Client: My target is the phosphocarrier protein HPr from Actinomycetes: MASKTVIVGSKVGLHARPASVFAQAVSNSGVTVMLTTAGAKTINAASILSVLSLGIEYGDTVTLSSEDAGAETVLESLAELLASELDT

The starting binder is this antibody Fv: VH: QVQLVQSGAEVKKPGSSVKVSCKASGGNYETDFTHWVRQAPGQGLEWMGGINLEDGMTDYNQRFKGRVTITADESTSTAYMELSSLRSEDTAVYYCARNLVDIKTKKNKLYWGQGTLVTVSS VL: DIVMTQTPLSLSVTPGQPASISCRSSQSFLLLGALVFVHWYLQKPGQSPQLLIYFVSNRFSGVPDRFSGSGSGTDFTLKISRVEAEDVGVYYCMQVNLDNWTFGQGTKLEIK

Here is the predicted structure of the unmutated complex.
Amino acid sequence: MASKTVIVGSKVGLHARPASVFAQAVSNSGVTVMLTTAGAKTINAASILSVLSLGIEYGDTVTLSSEDAGAETVLESLAELLASELDT
Amino acid sequence: QVQLVQSGAEVKKPGSSVKVSCKASGGNYETDFTHWVRQAPGQGLEWMGGINLEDGMTDYNQRFKGRVTITADESTSTAYMELSSLRSEDTAVYYCARNLVDIKTKKNKLYWGQGTLVTVSS
Amino acid sequence: DIVMTQTPLSLSVTPGQPASISCRSSQSFLLLGALVFVHWYLQKPGQSPQLLIYFVSNRFSGVPDRFSGSGSGTDFTLKISRVEAEDVGVYYCMQVNLDNWTFGQGTKLEIK
């Protein structure tokens, strides 16, 4: 299992448009990605509704994980996306 | 077993519109992101756009300049692609390709429809 | 926007001989700052595309080990160590990024 921990960089947090952009990227990757919060809640990162339910804010730490072969590169790229400013 | 079934072949006149459907069956899905790809005779594959069935958010290839509209009916697991102002160059096989996350296994996999031939001729 | 350029566009191979297909991206992953993934597809005559290699080098389930993918930056390669008759068709590289999918032009593989 690969994992990558990242600090959320979107100043509005992972809500509305930033959440949709992220969930779309996970879906497009074709990789199964789980997102875990500091509070130990884990959801499928491809689900916009699940992502929104977590209430992730600017500066929060989240962990992305996958058991899929070759997922390390995907997780790295998704982590870079989460660290960036998504709402523009 | 997941199956994608697209609507049947169509013959259209220049200037008209076509709407192609893509129904997913044979499973229960947590998420669904549907892509539309076309292939003109003897040519390569061209991405047209996609829709996330969970929230209705769409993305389009700007090459089509707003001629393409992608919609979905989540209750029937059916995605639609409508191409307006048809030209002879739009003669192609139109494929749906869907990223589906199985609700039980959580696996994210990409499935392709069988393709729909749309012929545009006067 | 990213353009994926394949070479050669056509390839005629004697059975049992190797084949190599190149795919070049117009822009590097490192320069874009966005998610860019490279996959390889085979479209056999009369069929929908089928995934061969995902994320540059990972063989999809059921794909023979004579297929391999490699590359980084802007240059990606699909290799077939020993071509068989069932390998005929058109090979596409494809990139996936946040905004879209982009296909190469395709490489038609034929048996001599």
């Amino acid at each position: 299992m690969a994992s990558k921990t990242v600090i959320v960089g979107s100043k509005v947090g992972l809500h509305a448009r930033p959440a949709s952009v992220f969930a779309q990227a996970v879906s497009n990757s074709g990789v199964t990605v789980m997102l875990t919060t500091a509070g130990a809640k884990t959801i499928n990162a491809a689900s916009i509704l699940s992502v929104l339910s977590l209430g992730i804010e600017y500066g929060d730490t989240v962990t992305l994980s996958s058991e899929d072969a070759g997922a390390e590169t995907v997780l790295e790229s998704l982590a870079e996306l989460l660290a960036s400013e998504l709402d523009t | 077993q997941v199956q994608l079934v697209q609507s049947g072949a169509e013959v259209k006149k220049p200037g008209s519109s076509v709407k192609v459907s893509c129904k997913a069956s044979g499973g229960n899905y947590e998420t669904d992101f549907t892509h539309w790809v076309r292939q003109a005779p003897g040519q390569g594959l061209e991405w047209m756009g996609g829709i996330n069935l969970e929230d209705g958010m769409t993305d389009y290839n700007q090459r089509f300049k707003g001629r393409v509209t992608i919609t979905a009916d989540e209750s029937t697991s059916t995605a639609y692609m409508e191409l307006s102002s048809l030209r002879s160059e739009d003669t192609a096989v139109y494929y749906c390709a869907r990223n589906l996350v199985d609700i039980k296994t959580k696996k994210n996999k990409l499935y392709w429809g069988q393709g729909t031939l749309v012929t545009v001729s006067s | 926007d990213i353009v994926m350029t394949q070479t050669p566009l056509s390839l005629s191979v004697t059975p049992g001989q190797p084949a190599s297909i190149s795919c070049r991206s117009s822009q590097s992953f490192l320069l874009l700052g966005a998610l860019v993934f490279v996959h390889w597809y085979l479209q056999k005559p009369g069929q929908s595309p089928q995934l061969l290699i995902y994320f540059v080098s990972n063989r999809f389930s059921g794909v023979p080990d004579r297929f391999s993918g490699s590359g980084s930056g802007t240059d990606f390669t699909l290799k077939i160590s020993r071509v068989e008759a069932e390998d005929v068709g058109v090979y596409y590289c494809m990139q996936v990024n946040l905004d879209n999918w982009t296909f190469g032009q395709g490489t038609k593989l034929e048996i001599k």

Where do they meet?

Consultant: The site covers the target's S20 to S29 helix, the stretch from V31 to M34, the region from N44 to S50, and the loop and helix from D68 to L81. Structures and binding effects here are all model predictions, and experiments might disagree. I label binder residues heavy or light, with sequential numbering along each chain. Each candidate is built on and compared with the reference, the best design so far.

Client: What does heavy N108R do?

Consultant: Heavy N108, in CDR-H3, lies against target G30 and V31, hydrogen bonds to the V26 and V31 backbones, and bonds to T32 through its own backbone. The substitution is expected to reduce affinity sharply. No reliable pose emerges, perhaps because arginine is too long for this close fit.

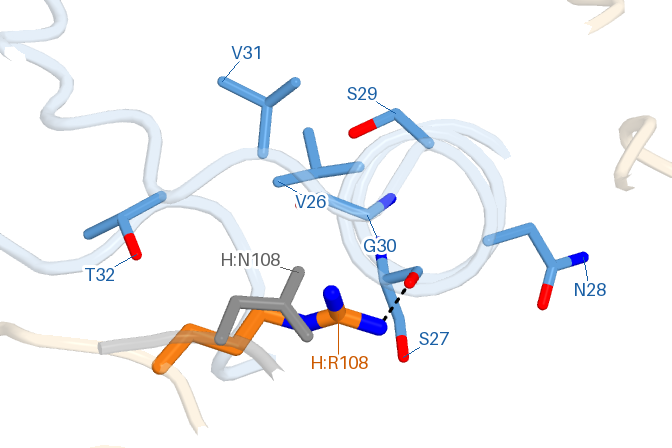
Heavy N108R beside target V26 to T32, with the old side chain gray, the new one orange and target residues blue. In every panel, a dashed line is a polar contact in that particular model; only those that persist from model to model count as bonds in the text.

Client: And heavy E54N + light W101Q?

Consultant: Heavy E54, in CDR-H2, hydrogen bonds to target S47 and the I48 and L49 backbones; light W101, in CDR-L3, only grazes target N28. The modelled interface deteriorates badly. There is no dependable pose, and the two effects cannot be separated.

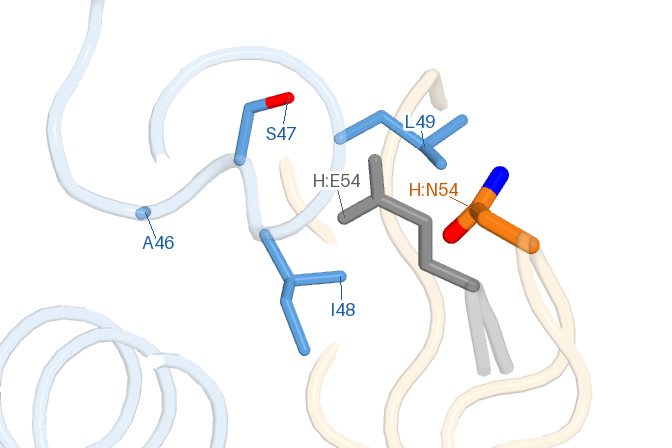
Heavy E54N beside target A46 to L49.

Client: What about heavy E30I + heavy E54N?

Consultant: Besides changing heavy E54, this replaces a CDR-H1 glutamate that skims target N44, S47 and S50. It is expected to reduce affinity greatly, again leaving the pose uncertain. The shared heavy E54N is a suspect, since carboxylates suit backbone amides, but neither candidate isolates it.

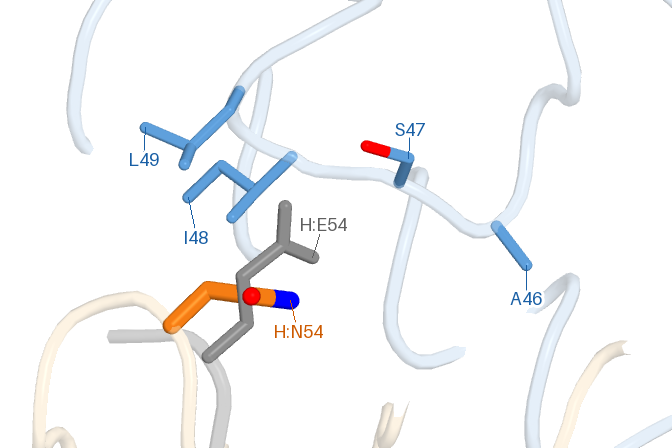
Heavy E54N with target A46, S47, I48 and L49.

Client: How does heavy N99D + light N97S fare?

Consultant: Heavy N99, in CDR-H3, rests on target S27, while light N97, in CDR-L3, has no consistent contact. The modelled interface deteriorates severely, with no trustworthy pose. Its contact makes the heavy position the likelier cause.

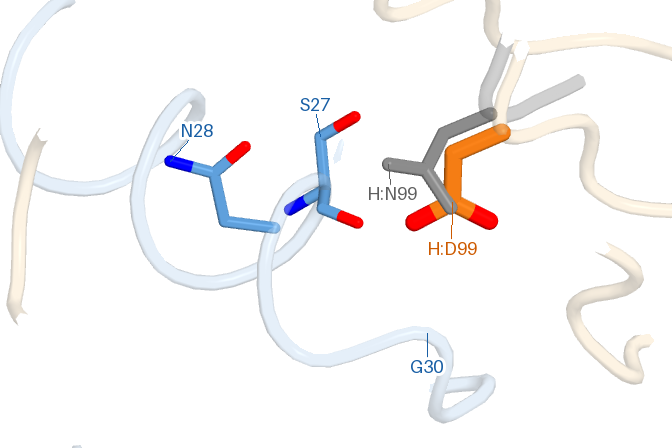
Heavy N99D overlaid on the reference pose, near target S27, N28 and G30.

Client: And heavy N99D alone?

Consultant: This changes only the residue against target S27. It too is expected to reduce affinity sharply and yields no reliable pose, so it suffices for the damage. Aspartate is about asparagine's size, suggesting trouble from the charge or the lost hydrogen bond donor.

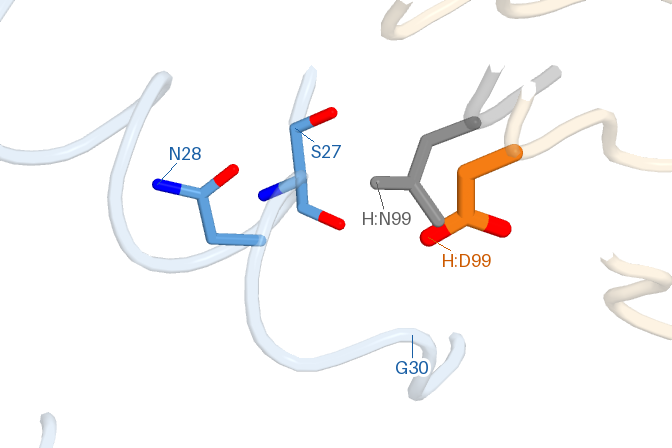
Heavy N99D alone, overlaid on the reference pose beside target S27, N28 and G30.

Client: What happens with light L35W?

Consultant: Light L35, in CDR-L1, leans on target S77. With tryptophan, the modelled interface deteriorates. The ring keeps that contact and also reaches target A25 and L78, so the contacts do not explain the loss.

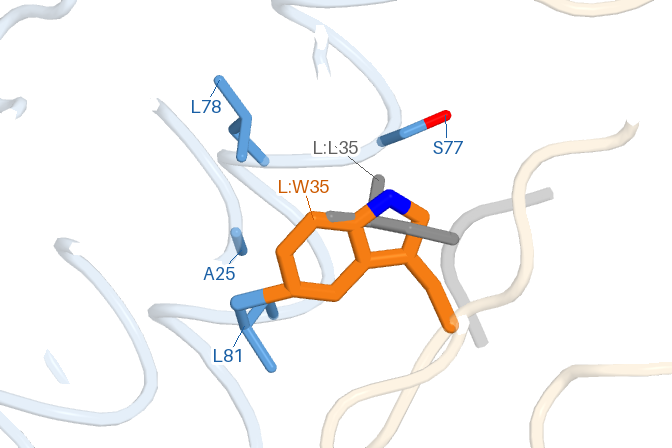
Light L35W among target A25, S77, L78 and L81.

Client: What about heavy T31A?

Consultant: Heavy T31, in CDR-H1, sits against target S47. Alanine is expected to enhance affinity, and this candidate becomes the reference. It contacts target A46, while the heavy K106 backbone gains a hydrogen bond to target N44. A small nonpolar side chain may let the loops settle better.

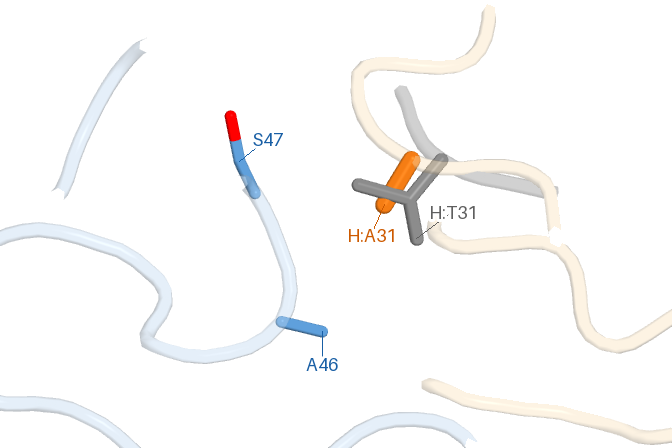
Heavy T31A beside target A46 and S47.

Client: And heavy N99E?

Consultant: In this reference, heavy N99 touches target S27 and hydrogen bonds to its backbone. The modelled interface deteriorates drastically, leaving no dependable pose. Both acids fail here, plausibly because neither can donate a hydrogen bond to a backbone carbonyl.

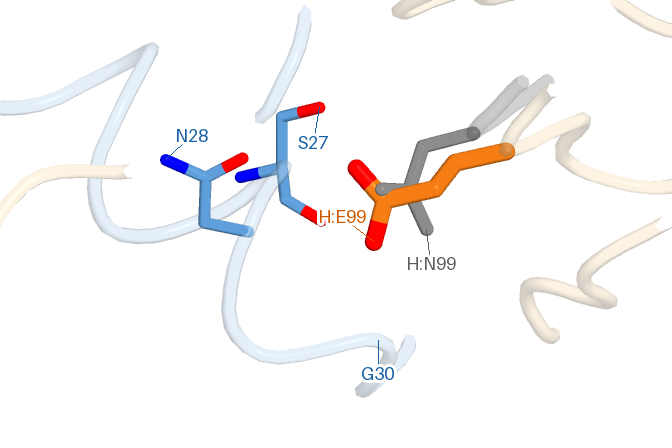
Heavy N99E overlaid on the reference pose, near target S27, N28 and G30.

Client: What does heavy F33W do?

Consultant: Heavy F33, in CDR-H1, rests on target Q24. The modelled interface improves, and the substitution is carried forward. Tryptophan covers target S27 as well, so the larger ring probably fills available space. Elsewhere, heavy V101 meets target N44, and light H39 gains a hydrogen bond to the target N28 backbone as heavy H35 loses its bond to that residue.

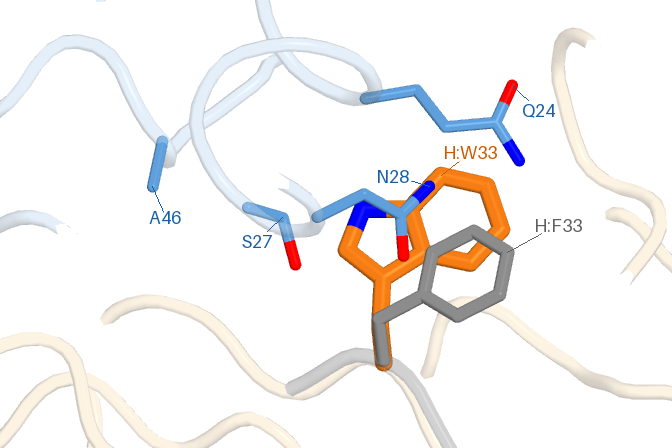
Heavy F33W with target Q24, S27, N28 and A46.

Client: How about heavy A31S?

Consultant: Heavy A31 now touches target A46 and S47. Serine is expected to reduce affinity, although it keeps both contacts and adds a hydrogen bond to the target A46 backbone. Since threonine also trails alanine, burying a hydroxyl here may cost more than it returns.

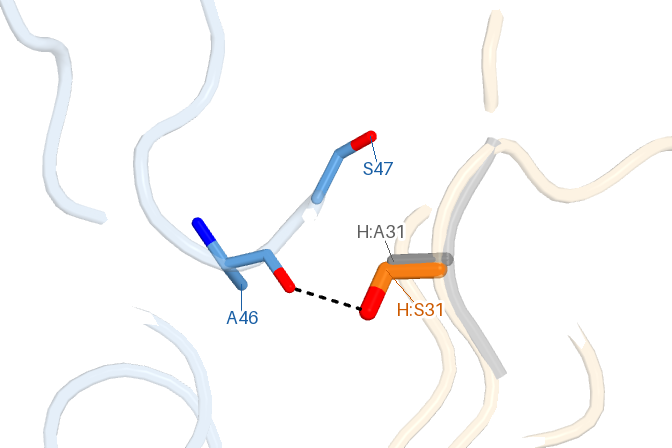
Heavy A31S beside target A46 and S47.

Client: And heavy D55S + light F55I?

Consultant: Heavy D55, in CDR-H2, now just brushes target I48; light F55, in CDR-L2, lies on target T73 and V74. Together the substitutions are expected to enhance affinity, and both enter the reference. Serine still brushes I48, and isoleucine keeps V74. The light N97 and light L98 backbones gain hydrogen bonds to target N28 and Q24 respectively, while heavy E54 loses those to target S47 and I48. The Fv may be settling toward its light chain, though neither substitution can take sole credit.

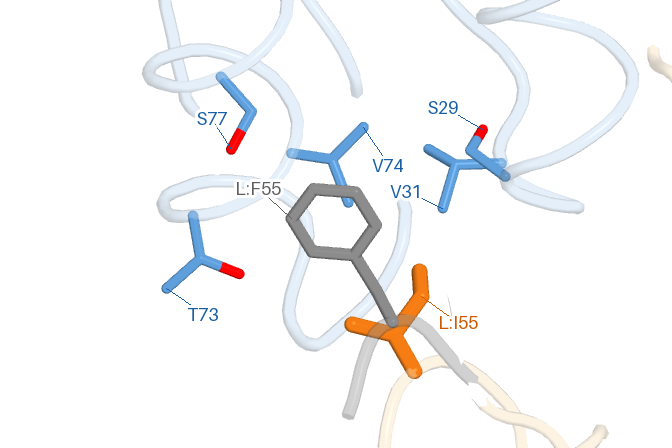
Light F55I among target S29, V31, T73, V74 and S77.

Client: What about light L98S?

Consultant: Light L98, in CDR-L3, presses against target Q24 and bonds to it through its own backbone. The modelled interface deteriorates. Serine preserves the hydrogen bond but loses the packing, suggesting that leucine's nonpolar bulk matters.

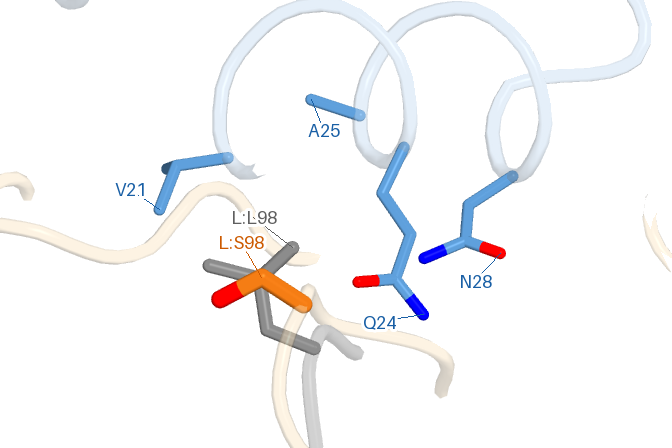
Light L98S with target V21, Q24, A25 and N28.

Client: How does heavy N108H fare?

Consultant: Heavy N108 now hydrogen bonds to target N44, and holds target T32 through packing and a backbone bond. Histidine is expected to reduce affinity greatly. It touches target G30 and V31 instead and makes neither bond, so the ring probably cannot reproduce the amide's geometry.

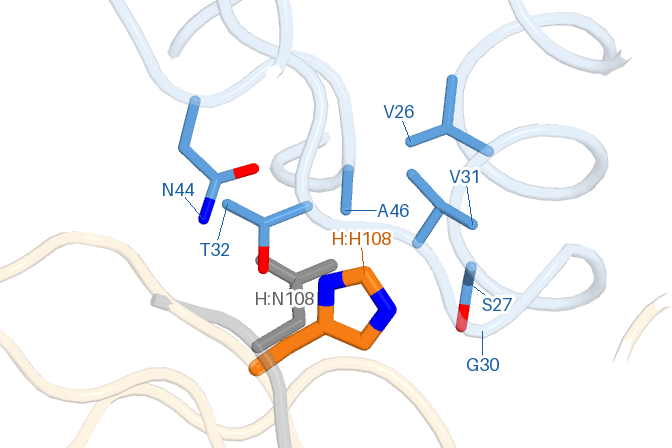
Heavy N108H near target G30, V31, T32 and N44.

Client: And light I55M?

Consultant: Light I55 sits on target V74. With methionine, the modelled interface deteriorates. It keeps that contact and reaches target S29, but light F37 loses S29 and other contacts shuffle. Compact, branched isoleucine may fit its neighbours better than a flexible chain.

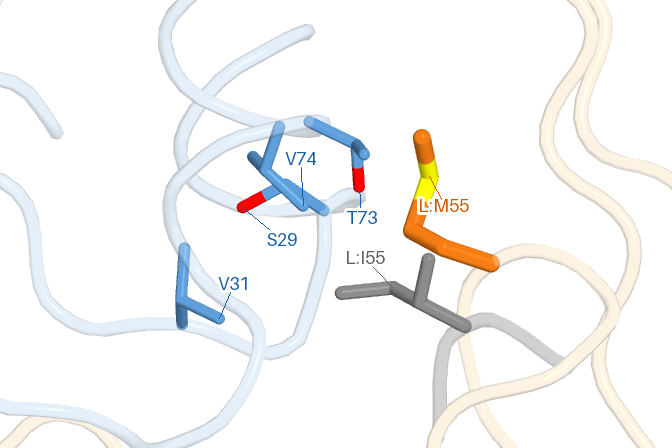
Light I55M among target S29, V31, T73 and V74.

Client: What happens with heavy N108P + heavy L110F?

Consultant: Heavy N108 bonds to target T32 and N44, whereas heavy L110, also in CDR-H3, has no lasting contact. The modelled interface deteriorates severely. Proline touches target G30 to T32 without either bond, and phenylalanine reaches target N28 and G30. Proline's lack of hydrogen bond donors is a plausible cause, though not an isolated one.

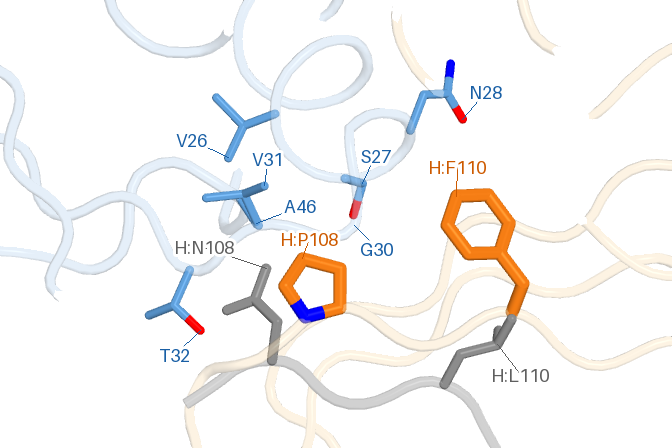
Heavy N108P + heavy L110F near target N28, G30, V31 and T32.

Client: What about light F37S + light I55L?

Consultant: Light F37, in CDR-L1, spans target N28, S29 and V74, and light I55 shares V74. This pair is expected to reduce affinity sharply. Leucine touches target S29 and V74, but serine makes no stable contact, and light H39 and light L98 lose their hydrogen bonds. Removing the ring probably leaves a gap, although leucine may contribute.

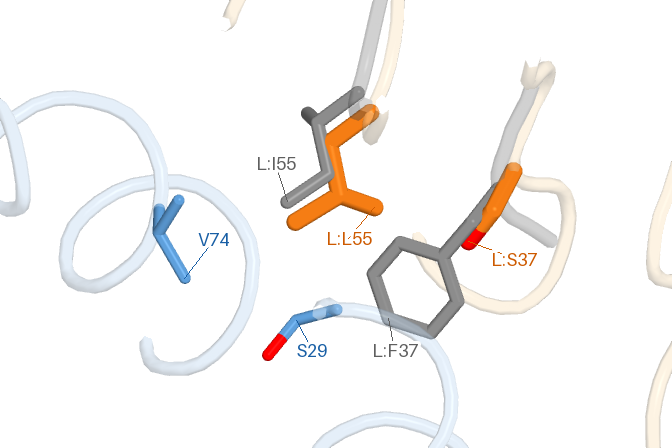
Light F37S + light I55L beside target S29 and V74, with the reference binder overlaid on the candidate's pose.

Client: And light L98D?

Consultant: This replaces the leucine that packs and bonds with target Q24. Aspartate is expected to reduce affinity. It has no persistent contact, and the light N97 bond to target N28 disappears. As with serine, a small polar group seems a poor replacement for leucine.

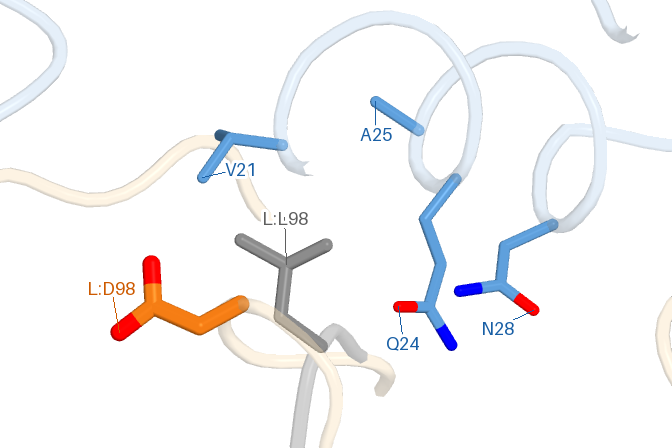
Light L98D with target V21, Q24, A25 and N28.

Client: What does heavy E30R do?

Consultant: Heavy E30 now hydrogen bonds to target S47 through its own backbone. The modelled interface deteriorates badly. Arginine only skims target S47, L49 and S50. Heavy E54 regains bonds, but heavy A31 loses target S47, and heavy W33 loses target A23 and its bond to the A46 backbone. The longer, oppositely charged side chain may displace CDR-H1.

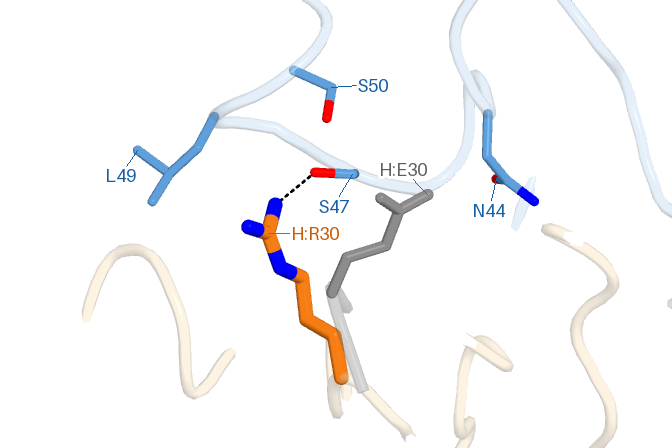
Heavy E30R near target N44, S47, L49 and S50.

Client: Which design is best overall?

Consultant: The one carrying heavy T31A + heavy F33W + heavy D55S + light F55I, a combination expected to enhance affinity greatly over the start: VH: QVQLVQSGAEVKKPGSSVKVSCKASGGNYEADWTHWVRQAPGQGLEWMGGINLESGMTDYNQRFKGRVTITADESTSTAYMELSSLRSEDTAVYYCARNLVDIKTKKNKLYWGQGTLVTVSS VL: DIVMTQTPLSLSVTPGQPASISCRSSQSFLLLGALVFVHWYLQKPGQSPQLLIYIVSNRFSGVPDRFSGSGSGTDFTLKISRVEAEDVGVYYCMQVNLDNWTFGQGTKLEIK

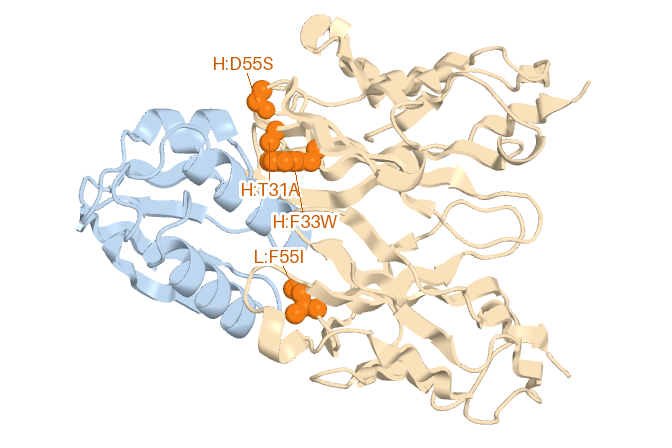
The whole final complex, with the target pale blue, the binder pale orange and side chains that differ from the start as orange spheres.

Client: So what does this target want from a binder?

Consultant: The predictions favor aromatic rings along the helix bearing target Q24 to S29: tryptophan at heavy 33, which also reaches target A46 and I48, and probably phenylalanine at light 37. They favor compact neutral amides in CDR-H3, with heavy N99 bonding to target S27 and heavy N108 to target T32 and N44. Nonpolar side chains of matching size complete the fit: alanine at heavy 31 against target S47, leucine at light 98 against target Q24, and isoleucine at light 55 against target V74. Glutamate is worth keeping at heavy 30 and, less certainly, heavy 54.

They disfavor acids at heavy 99, larger residues and probably proline at heavy 108, arginine at heavy 30, hydroxyls at heavy 31, small polar residues at light 98, methionine at light 55 and tryptophan at light 35. An extra contact or hydrogen bond does not by itself mean higher predicted affinity.